# Side-chain swaps in an antibody Fv modelled against an SMI1/KNR4 family protein

The target was an SMI1/KNR4 family protein from Eubacteriales, or possibly one domain of it. Its site combined helical and strand residues with several loops. The binder was an antibody Fv, numbered here sequentially along each chain. Every structure and binding outcome described below was computed rather than measured.

Target sequence: MKLILRLLSIDKIEDFEKIYRMVLPEKYKLFIIEFGGGYFGYANIYSLDNSSNYFIMKHKSFVPNVYLPIADNGCGDFYVLKCNGEYCSDKIYYYTHDSQEITETAYHDILEYLLDVGLKAL

Starting Fv: VH: EVQLVESGGGLVQPGGSLRLSCAASGFTLGLFWMSWVRQAPGKGLEWVANINPEGTKTYYLDSLKGRFTISRDNAKNSLYLQMNSLRAEDTAVYYCARLYSLFNDDIPPWGQGTLVTVSS VL: DIQMTQSPSSLSASVGDRVTITCRASQGIDEFLAWYQQKPGKAPKLLLYAASNSQSGVPSRFSGSGSGTDFTLTISSLQPEDFATYYCQQEYSDSYTFGQGTKVEIK

This is the structural model for those sequences.
């Protein structure tokens, strides 16, 4: 699947953070400004645009409350951020729907995840 | 165990000042947006002010700007409201409240309220 | 400041009744509306946020709907503990104004 880029304005990101009372990680926001969400390799990266069919909050109920799902693998599993109060950390966790387990990934942020996917595509 | 406790209310003359305090226990105040809300006797709720977790962004009801100042001291797990140039219409019970967070399962706590009476 | 107008100001109902409270904003506020319950002598309690999302621990008989300017809180089967005053609050602007309240009383 080819990467589909959808640019997202900084104003929409700021509106999202205000509305849902969260502070998203800076590297995630930089990525989303440039790409807006969509398919990246085999992952579906969720959008912060509330008009999107892949709006990130449509998926929030599928994972435990302390997590924010930011992507899925097309098979019912999620890549998630862990959040404490208002702050969501850069670290990428993995939610497995079959076992309902959260596991820590080796990725310290979304850029590490995306770079790894790009290297495997070479 | 999650609690907010307000203090500092009392009787004050018009034109006077009071500083309200709100002590948080059972949670880390510095992770949350916090609010002050007031209620005049027999009246409805009136939002007063909000403050972000870092204390760098504050928001006020337009009619209160310049007279009231919300602040926080995260090291002391405490929230404050400085009220200056008080008027009779400022008479109310003042609540501190934690704003909701999508990443918590508990009901956002409110304090019990502290009564401020502005009267000659 | 955005004005919030609740209707009715008060109502009487029996246990088991379906109760509907409306809230109208003076301008569009998208879905950024909260509902609170307050019992006499107590602090308010959050019921719903973002118009329709239930806060954790809130009974399923409470539901919310609406967007833009017109919003509704519904209690599907009123219980004895639901007799209280209900407030809407907009969270769209920098000023988080409340509606005037709706008192729900035993008939």
């Amino acid at each position: 699947m080819k990467l589909i880029l959808r640019l997202l304005s900084i104003d929409k990101i700021e509106d999202f953070e205000k509305i849902y009372r969260m502070v998203l990680p800076e590297k995630y926001k930089l990525f989303i400004i440039e790409f807006g969400g969509g398919y990246f390799g085999y992952a579906n990266i969720y959008s912060l645009d509330n008009s999107s069919n892949y709006f990130i909050m449509k998926h929030k109920s599928f994972v435990p409350n302390v997590y924010l799902p930011i992507a899925d693998n097309g098979c019912g599993d999620f890549y998630v951020l862990k959040c404490n109060g208002e702050y969501c950390s850069d670290k990428i966790y993995y939610y497995t729907h079959d076992s309902q387990e959260i596991t820590e990934t080796a990725y310290h942020d979304i850029l590490e995840y995306l770079l790894d996917v790009g290297l495997k595509a070479l | 165990e999650v609690q907010l406790v307000e203090s500092g209310g009392g009787l004050v003359q018009p034109g006077g000042s009071l500083r309200l305090s709100c002590a948080a226990s059972g949670f880390t105040l510095g992770l949350f947006w916090m609010s002050w809300v007031r209620q005049a006797p027999g009246k409805g709720l009136e939002w007063v002010a909000n403050i972000n977790p870092e204390g760098t962004k504050t928001y006020y009801l337009d009619s209160l700007k310049g007279r009231f100042t919300i602040s926080r001291d995260n090291a002391k797990n405490s929230l404050y409201l400085q009220m200056n140039s008080l008027r009779a219409e400022d008479t109310a019970v003042y609540y501190c409240a934690r704003l909701y967070s999508l990443f918590n399962d508990d009901i956002p706590p409110w304090g019990q309220g502290t009564l401020v009476t502005v009267s000659s | 400041d955005i004005q919030m107008t609740q209707s009715p100001s008060s109502l009487s109902a029996s246990v088991g009744d379906r109760v509907t409270i409306t809230c109208r904003a003076s301008q569009g506020i998208d879905e950024f509306l909260a509902w609170y319950q307050q019992k006499p002598g107590k602090a308010p309690k959050l019921l719903l946020y973002a118009a329709s999302n239930s806060q954790s621990g809130v009974p399923s008989r409470f539901s919310g709907s609406g967007s833009g300017t017109d919003f509704t809180l519904t209690i599907s089967s009123l219980q004895p503990e639901d007799f209280a005053t209900y407030y809407c609050q907009q969270e769209y602007s920098d000023s988080y104004t409340f509606g005037q309240g709706t008192k729900v009383e035993i008939k």

In the starting model, heavy-chain CDR-H1 and CDR-H2 lay against the target loop from Asn84 to Tyr87. In CDR-H3, Phe103 sat among target Met22, Lys60, Val66, Tyr67, Leu68, Cys83 and Cys88. Light-chain Glu91 and Asp94 formed salt bridges with target Arg21 and Lys18, respectively. Each trial was compared with the template, meaning the best design up to that point.

## Heavy-chain p.Leu31Trp/p.Tyr100Trp/p.Ser101Val

With heavy-chain p.Leu31Trp/p.Tyr100Trp/p.Ser101Val, predicted affinity fell sharply. In the template, Leu31 rested against target Asn84 and shared a backbone hydrogen bond with Glu86. Heavy-chain Tyr100 lay against target Arg21, while Ser101 grazed target Gly85 and Glu86. The variant could not be placed reliably on the target. All three side chains had grown, so crowding was a possible cause, but no single swap could be blamed.

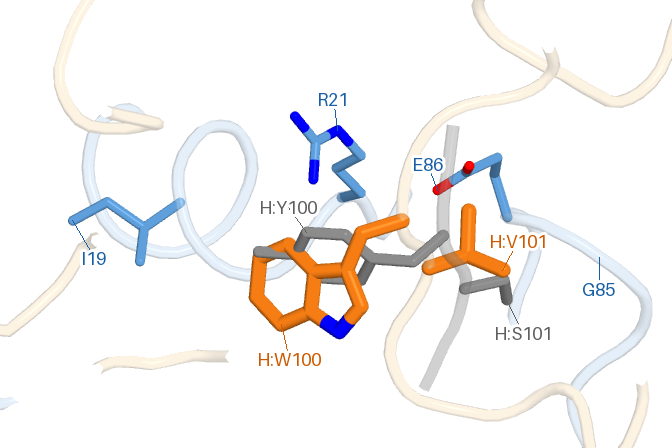
Heavy-chain p.Tyr100Trp/p.Ser101Val overlaid on the earlier pose near target Ile19, Arg21, Gly85 and Glu86, with old side chains gray, new ones orange and target residues blue. Dashes in these pictures mark polar contacts in a single prediction; the text counts only contacts that most of the models share.

## Heavy-chain p.Pro53Gln/p.Glu54Asn/p.Tyr100Val

Predicted binding was much weaker after heavy-chain p.Pro53Gln/p.Glu54Asn/p.Tyr100Val. In CDR-H2, Pro53 had contacted target Glu86 and Tyr87, and Glu54 had hydrogen-bonded to that tyrosine. The swaps altered both while removing the aromatic ring beside target Arg21. No dependable pose emerged to separate their effects, and the template was retained.

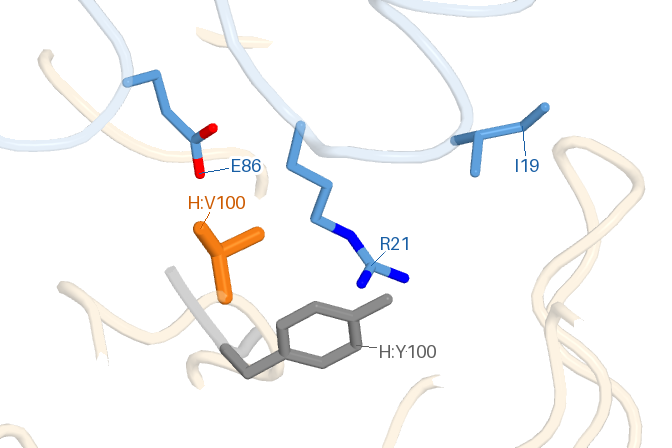
Heavy-chain p.Tyr100Val overlaid on the earlier pose beside target Ile19, Arg21 and Glu86.

## Heavy-chain p.Trp33Phe/p.Leu102Asp

Heavy-chain p.Trp33Phe/p.Leu102Asp was predicted to impair binding severely. Trp33 had lain against target Arg21 and Glu86, and Leu102 against target Tyr20. The variant's position was too uncertain to assign new contacts. Phenylalanine offers less surface than tryptophan, and aspartate is costly to shield from water against an aromatic ring, so either swap could have contributed.

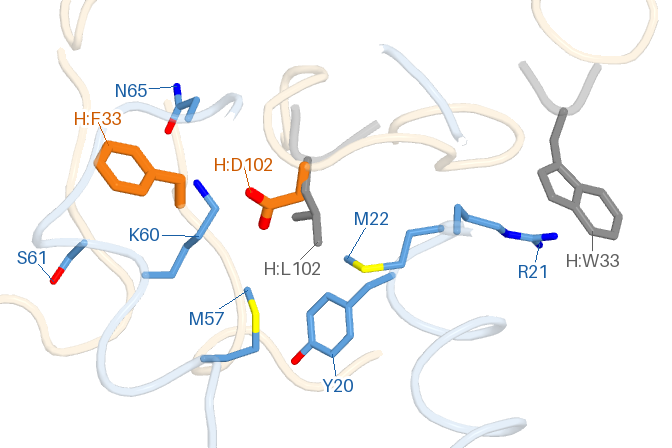
Heavy-chain p.Trp33Phe/p.Leu102Asp with target residues including Tyr20, Arg21, Met22 and Met57.

## Heavy-chain p.Pro53Ala

Predicted affinity rose with heavy-chain p.Pro53Ala, which became the template. Proline had touched target Glu86 and Tyr87, whereas alanine kept only Tyr87. Heavy-chain Glu54 lost its hydrogen bond to that tyrosine, while heavy-chain Asn104 gained one to the backbone of target Gly85. The smaller residue may have let the loops settle differently, although this exchange of contacts did not clearly explain the gain.

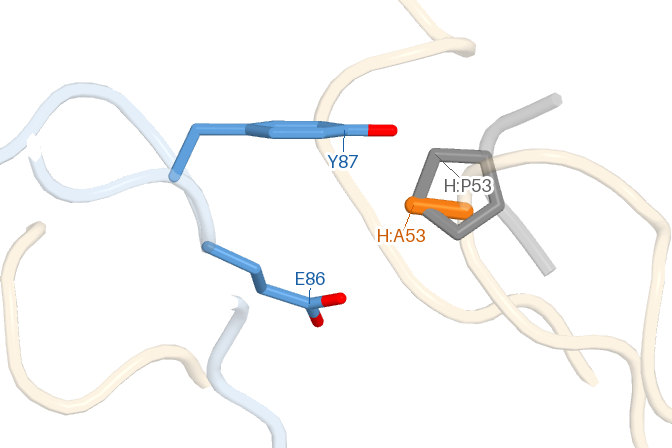
Heavy-chain p.Pro53Ala beside target Glu86 and Tyr87.

## Heavy-chain p.Tyr100Asp and light-chain p.Tyr92Trp

Combining heavy-chain p.Tyr100Asp with light-chain p.Tyr92Trp made predicted affinity far lower. Heavy-chain Tyr100 had pressed against target Arg21 and hydrogen-bonded to it through its own backbone, and light-chain Tyr92 had contacted target Ile19. Aspartate might in principle pair with arginine, but no credible complex was obtained. The cost of the new charge could not be separated from that of the larger light-chain ring.

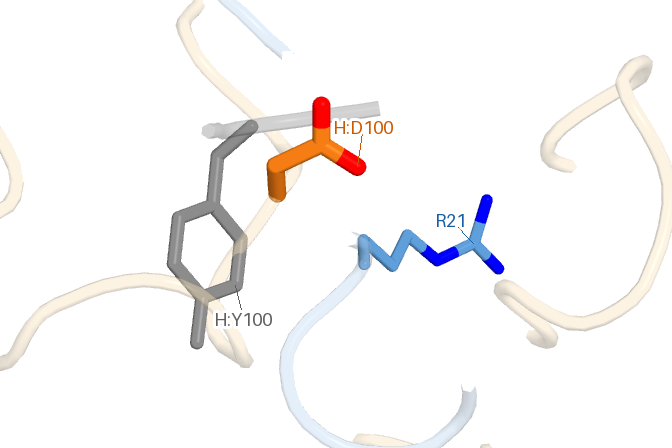
Heavy-chain p.Tyr100Asp beside target Arg21.

## Heavy-chain p.Phe103Asn

On its own, heavy-chain p.Phe103Asn was predicted to diminish binding greatly. The phenyl ring had occupied the largely nonpolar pocket lined by target Met22, Val66, Leu68, Cys83 and their neighbours. With asparagine there, the Fv had no well-defined placement. A short polar amide presumably could not fill that space, which suggested that Phe103 anchored the interface.

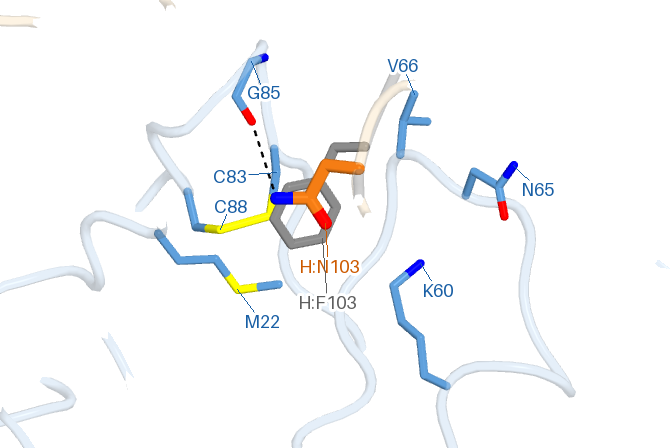
Heavy-chain p.Phe103Asn among target residues including Met22, Lys60, Val66, Cys83 and Cys88.

## Heavy-chain p.Leu31Arg and light-chain p.Asp30Asn

Heavy-chain p.Leu31Arg with light-chain p.Asp30Asn was predicted to boost binding, and both were carried forward. Arg31 kept leucine's contact with target Asn84 and its backbone hydrogen bond with Glu86, but lost a contact with Tyr87. Light-chain residue 30 stayed peripheral, brushing target Tyr20 before and Asn50 afterwards. The pair made the Fv more positive, but the contacts offered no clear reason for the result.

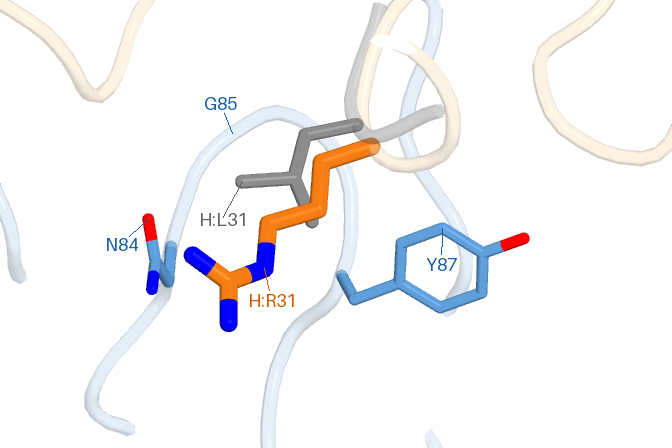
Heavy-chain p.Leu31Arg beside target Asn84, Gly85 and Tyr87.

## Heavy-chain p.Tyr100Pro

Predicted binding was stronger with heavy-chain p.Tyr100Pro, and the variant replaced the template. Proline gave up the ring's packing against target Arg21 but preserved the backbone hydrogen bond to it. Heavy-chain Leu102 gained a contact with target Met57, while heavy-chain Trp33 lost its hydrogen bonds to target Glu86. Proline may have favored a suitable CDR-H3 shape. The aromatic ring was evidently dispensable in this background.

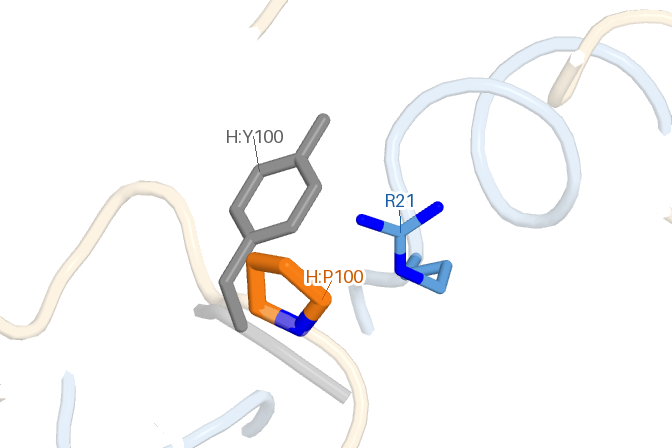
Heavy-chain p.Tyr100Pro beside target Arg21.

## Heavy-chain p.Arg31Leu/p.Pro100Lys/p.Asn104Thr

Heavy-chain p.Arg31Leu/p.Pro100Lys/p.Asn104Thr gave higher predicted affinity, and all three swaps entered the template. The restored Leu31 made the same contacts as Arg31 had in the latest model, with target Asn84, Glu86 and Tyr87. Lys100 retained the backbone hydrogen bond to target Arg21, so that bond did not require proline's rigidity. Thr104 lightly touched target Asn65 as well as Gly85, which asparagine had also skimmed. Elsewhere, heavy-chain Glu54 gained packing against target Tyr87, and Leu102 left target Met57. These modest shifts did not single out any swap.

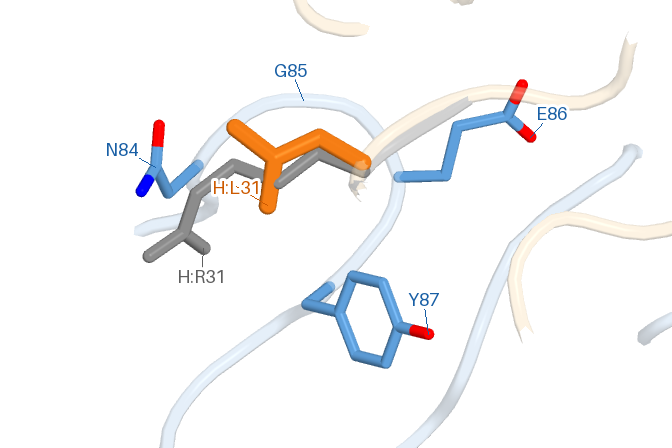
Heavy-chain p.Arg31Leu beside target Asn84, Gly85, Glu86 and Tyr87.

## Heavy-chain p.Phe103Tyr/p.Thr104Arg

Predicted affinity fell steeply with heavy-chain p.Phe103Tyr/p.Thr104Arg. Tyr103 still reached target Met22, Lys60 and Cys83 but lost Val66, Tyr67, Leu68, Gly85 and Cys88. Arg104, like threonine, only grazed target Asn65 and Gly85. The added hydroxyl may have kept the ring from seating in the pocket, though an effect of the arginine could not be excluded.

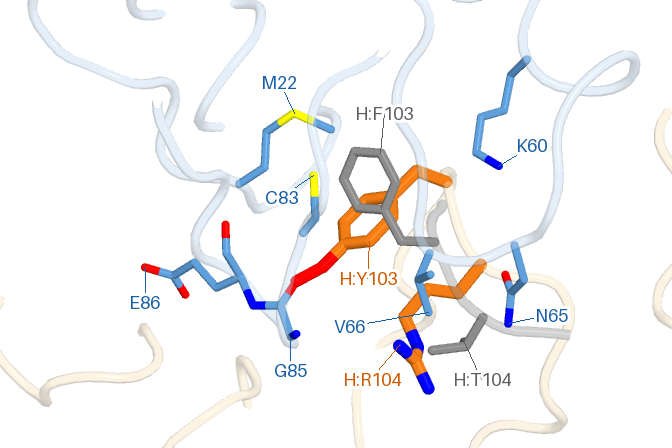
Heavy-chain p.Phe103Tyr/p.Thr104Arg, with the old binder overlaid on the new pose, near target residues including Met22, Lys60, Asn65 and Cys83.

## Heavy-chain p.Asp105Asn

Heavy-chain p.Asp105Asn left predicted binding essentially unchanged. Both side chains hydrogen-bonded to target Asn65, and asparagine added some packing against it. A neutral amide partner can accommodate either residue, so the negative charge appeared unnecessary. The template kept aspartate.

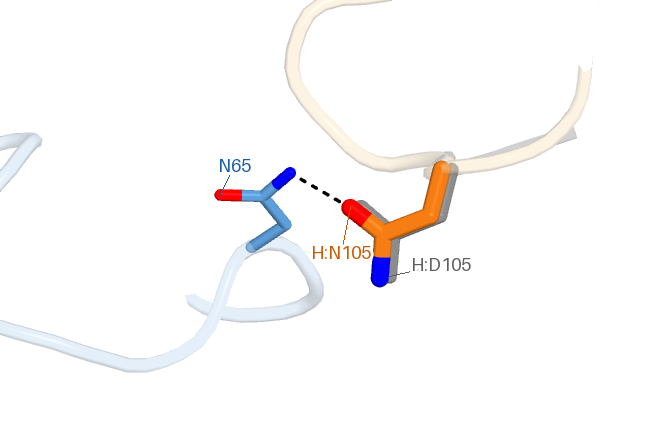
Heavy-chain p.Asp105Asn beside target Asn65.

## Heavy-chain p.Leu31Val and light-chain p.Glu31Thr/p.Tyr96Gly

Heavy-chain p.Leu31Val with light-chain p.Glu31Thr/p.Tyr96Gly lowered predicted affinity and was not kept. Heavy-chain Val31 preserved leucine's contacts and added target Gly85. Light-chain Thr31 lost glutamate's marginal contact with target Tyr20, and Gly96 could not replace tyrosine's hydrogen bond to target Arg21. Heavy-chain Trp33 and Tyr59 also disengaged from target Lys18, and heavy-chain Glu54 from target Tyr87. Removing Tyr96 was a plausible cause, but it was not tested alone.

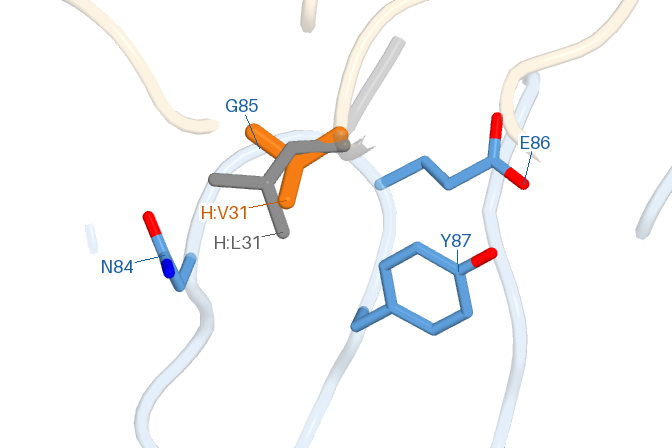
Heavy-chain p.Leu31Val beside target Asn84, Gly85, Glu86 and Tyr87.

## Heavy-chain p.Phe32Pro

Predicted binding was far weaker with heavy-chain p.Phe32Pro. Phenylalanine had covered target Gly85, whereas proline merely brushed Glu86. Neighbouring Leu31 lost both its contact with target Asn84 and its backbone hydrogen bond with Glu86, and heavy-chain Glu54 left target Tyr87. New contacts from heavy-chain Leu102 to target Met57 and from light-chain Tyr92 to target Ile19 did not compensate. Proline probably distorted CDR-H1 in addition to removing the aromatic surface.

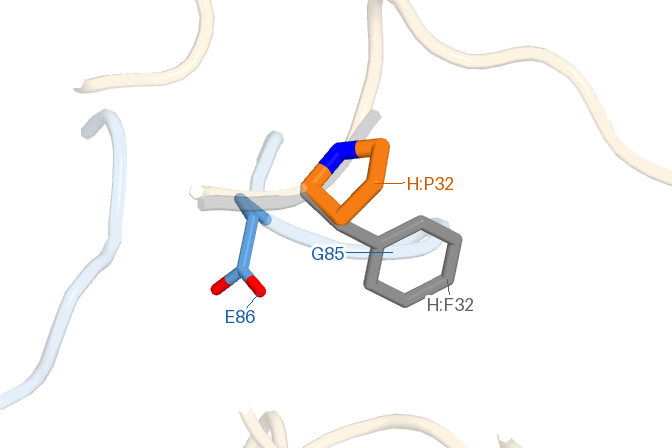
Heavy-chain p.Phe32Pro beside target Gly85 and Glu86.

## Heavy-chain p.Ala53Pro

Predicted affinity was about the same after the reversion heavy-chain p.Ala53Pro, so alanine stayed. Proline kept the contact with target Tyr87 and regained Glu86. The earlier advantage of alanine may therefore have depended on the surrounding sequence.

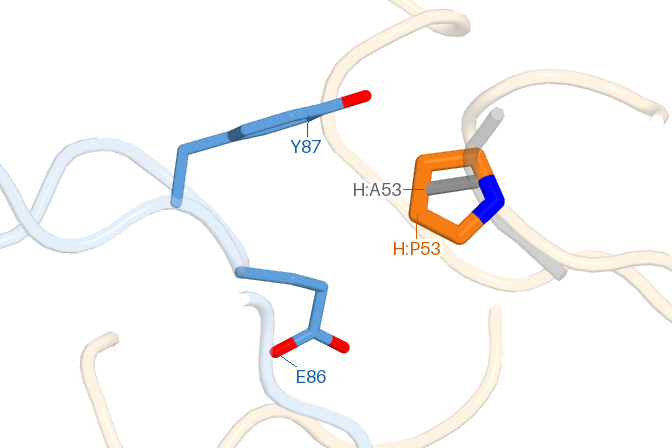
Heavy-chain p.Ala53Pro beside target Glu86 and Tyr87.

## The resulting design

The best design was the template produced by heavy-chain p.Arg31Leu/p.Pro100Lys/p.Asn104Thr. It differed from the start by heavy-chain p.Pro53Ala/p.Tyr100Lys/p.Asn104Thr and light-chain p.Asp30Asn. Its predicted affinity was far higher than that of the starting Fv, and its interface was modelled with confidence.

Final Fv: VH: EVQLVESGGGLVQPGGSLRLSCAASGFTLGLFWMSWVRQAPGKGLEWVANINAEGTKTYYLDSLKGRFTISRDNAKNSLYLQMNSLRAEDTAVYYCARLKSLFTDDIPPWGQGTLVTVSS VL: DIQMTQSPSSLSASVGDRVTITCRASQGINEFLAWYQQKPGKAPKLLLYAASNSQSGVPSRFSGSGSGTDFTLTISSLQPEDFATYYCQQEYSDSYTFGQGTKVEIK

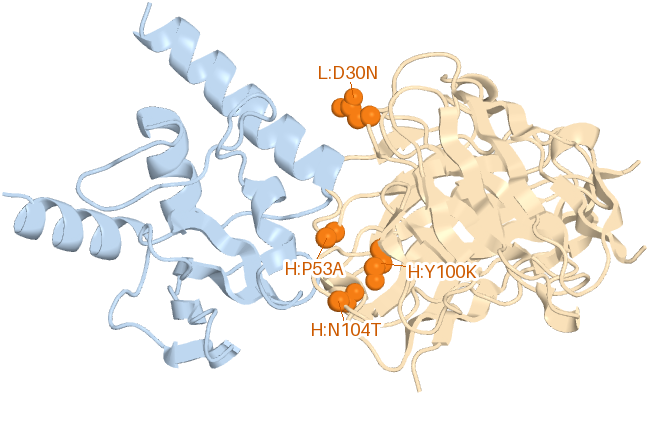
The whole final complex, with the target pale blue, the binder pale orange and the side chains that differ from the start as orange spheres.

## What the predictions favored

The predictions favored phenylalanine at heavy-chain 103, filling the target pocket around Met22, Val66 and Leu68. They also favored heavy-chain Phe32 over target Gly85, with the backbone of residue 31 bonded to target Glu86. Leucine or arginine served at heavy-chain 31, and compact alanine or proline at 53, against target Tyr87.

Target Arg21 and Lys18 were met by the acidic light-chain Glu91 and Asp94, with light-chain Tyr96 hydrogen-bonding to Arg21. Heavy-chain Trp33 covered both basic residues, and heavy-chain Leu102 and light-chain Phe32 supplied nonpolar surface at target Tyr20. These roles rested on modelled contacts rather than isolated swaps. Heavy-chain 100 kept its backbone bond to target Arg21 as tyrosine, proline or lysine, and heavy-chain 105 could offer target Asn65 either aspartate or asparagine.

The clearest swaps to avoid were asparagine at heavy-chain 103 and proline at heavy-chain 32. Tyrosine at heavy-chain 103, aspartate at 102, a smaller ring at 33 and loss of light-chain Tyr96 were also disfavored, although only in combination with other swaps.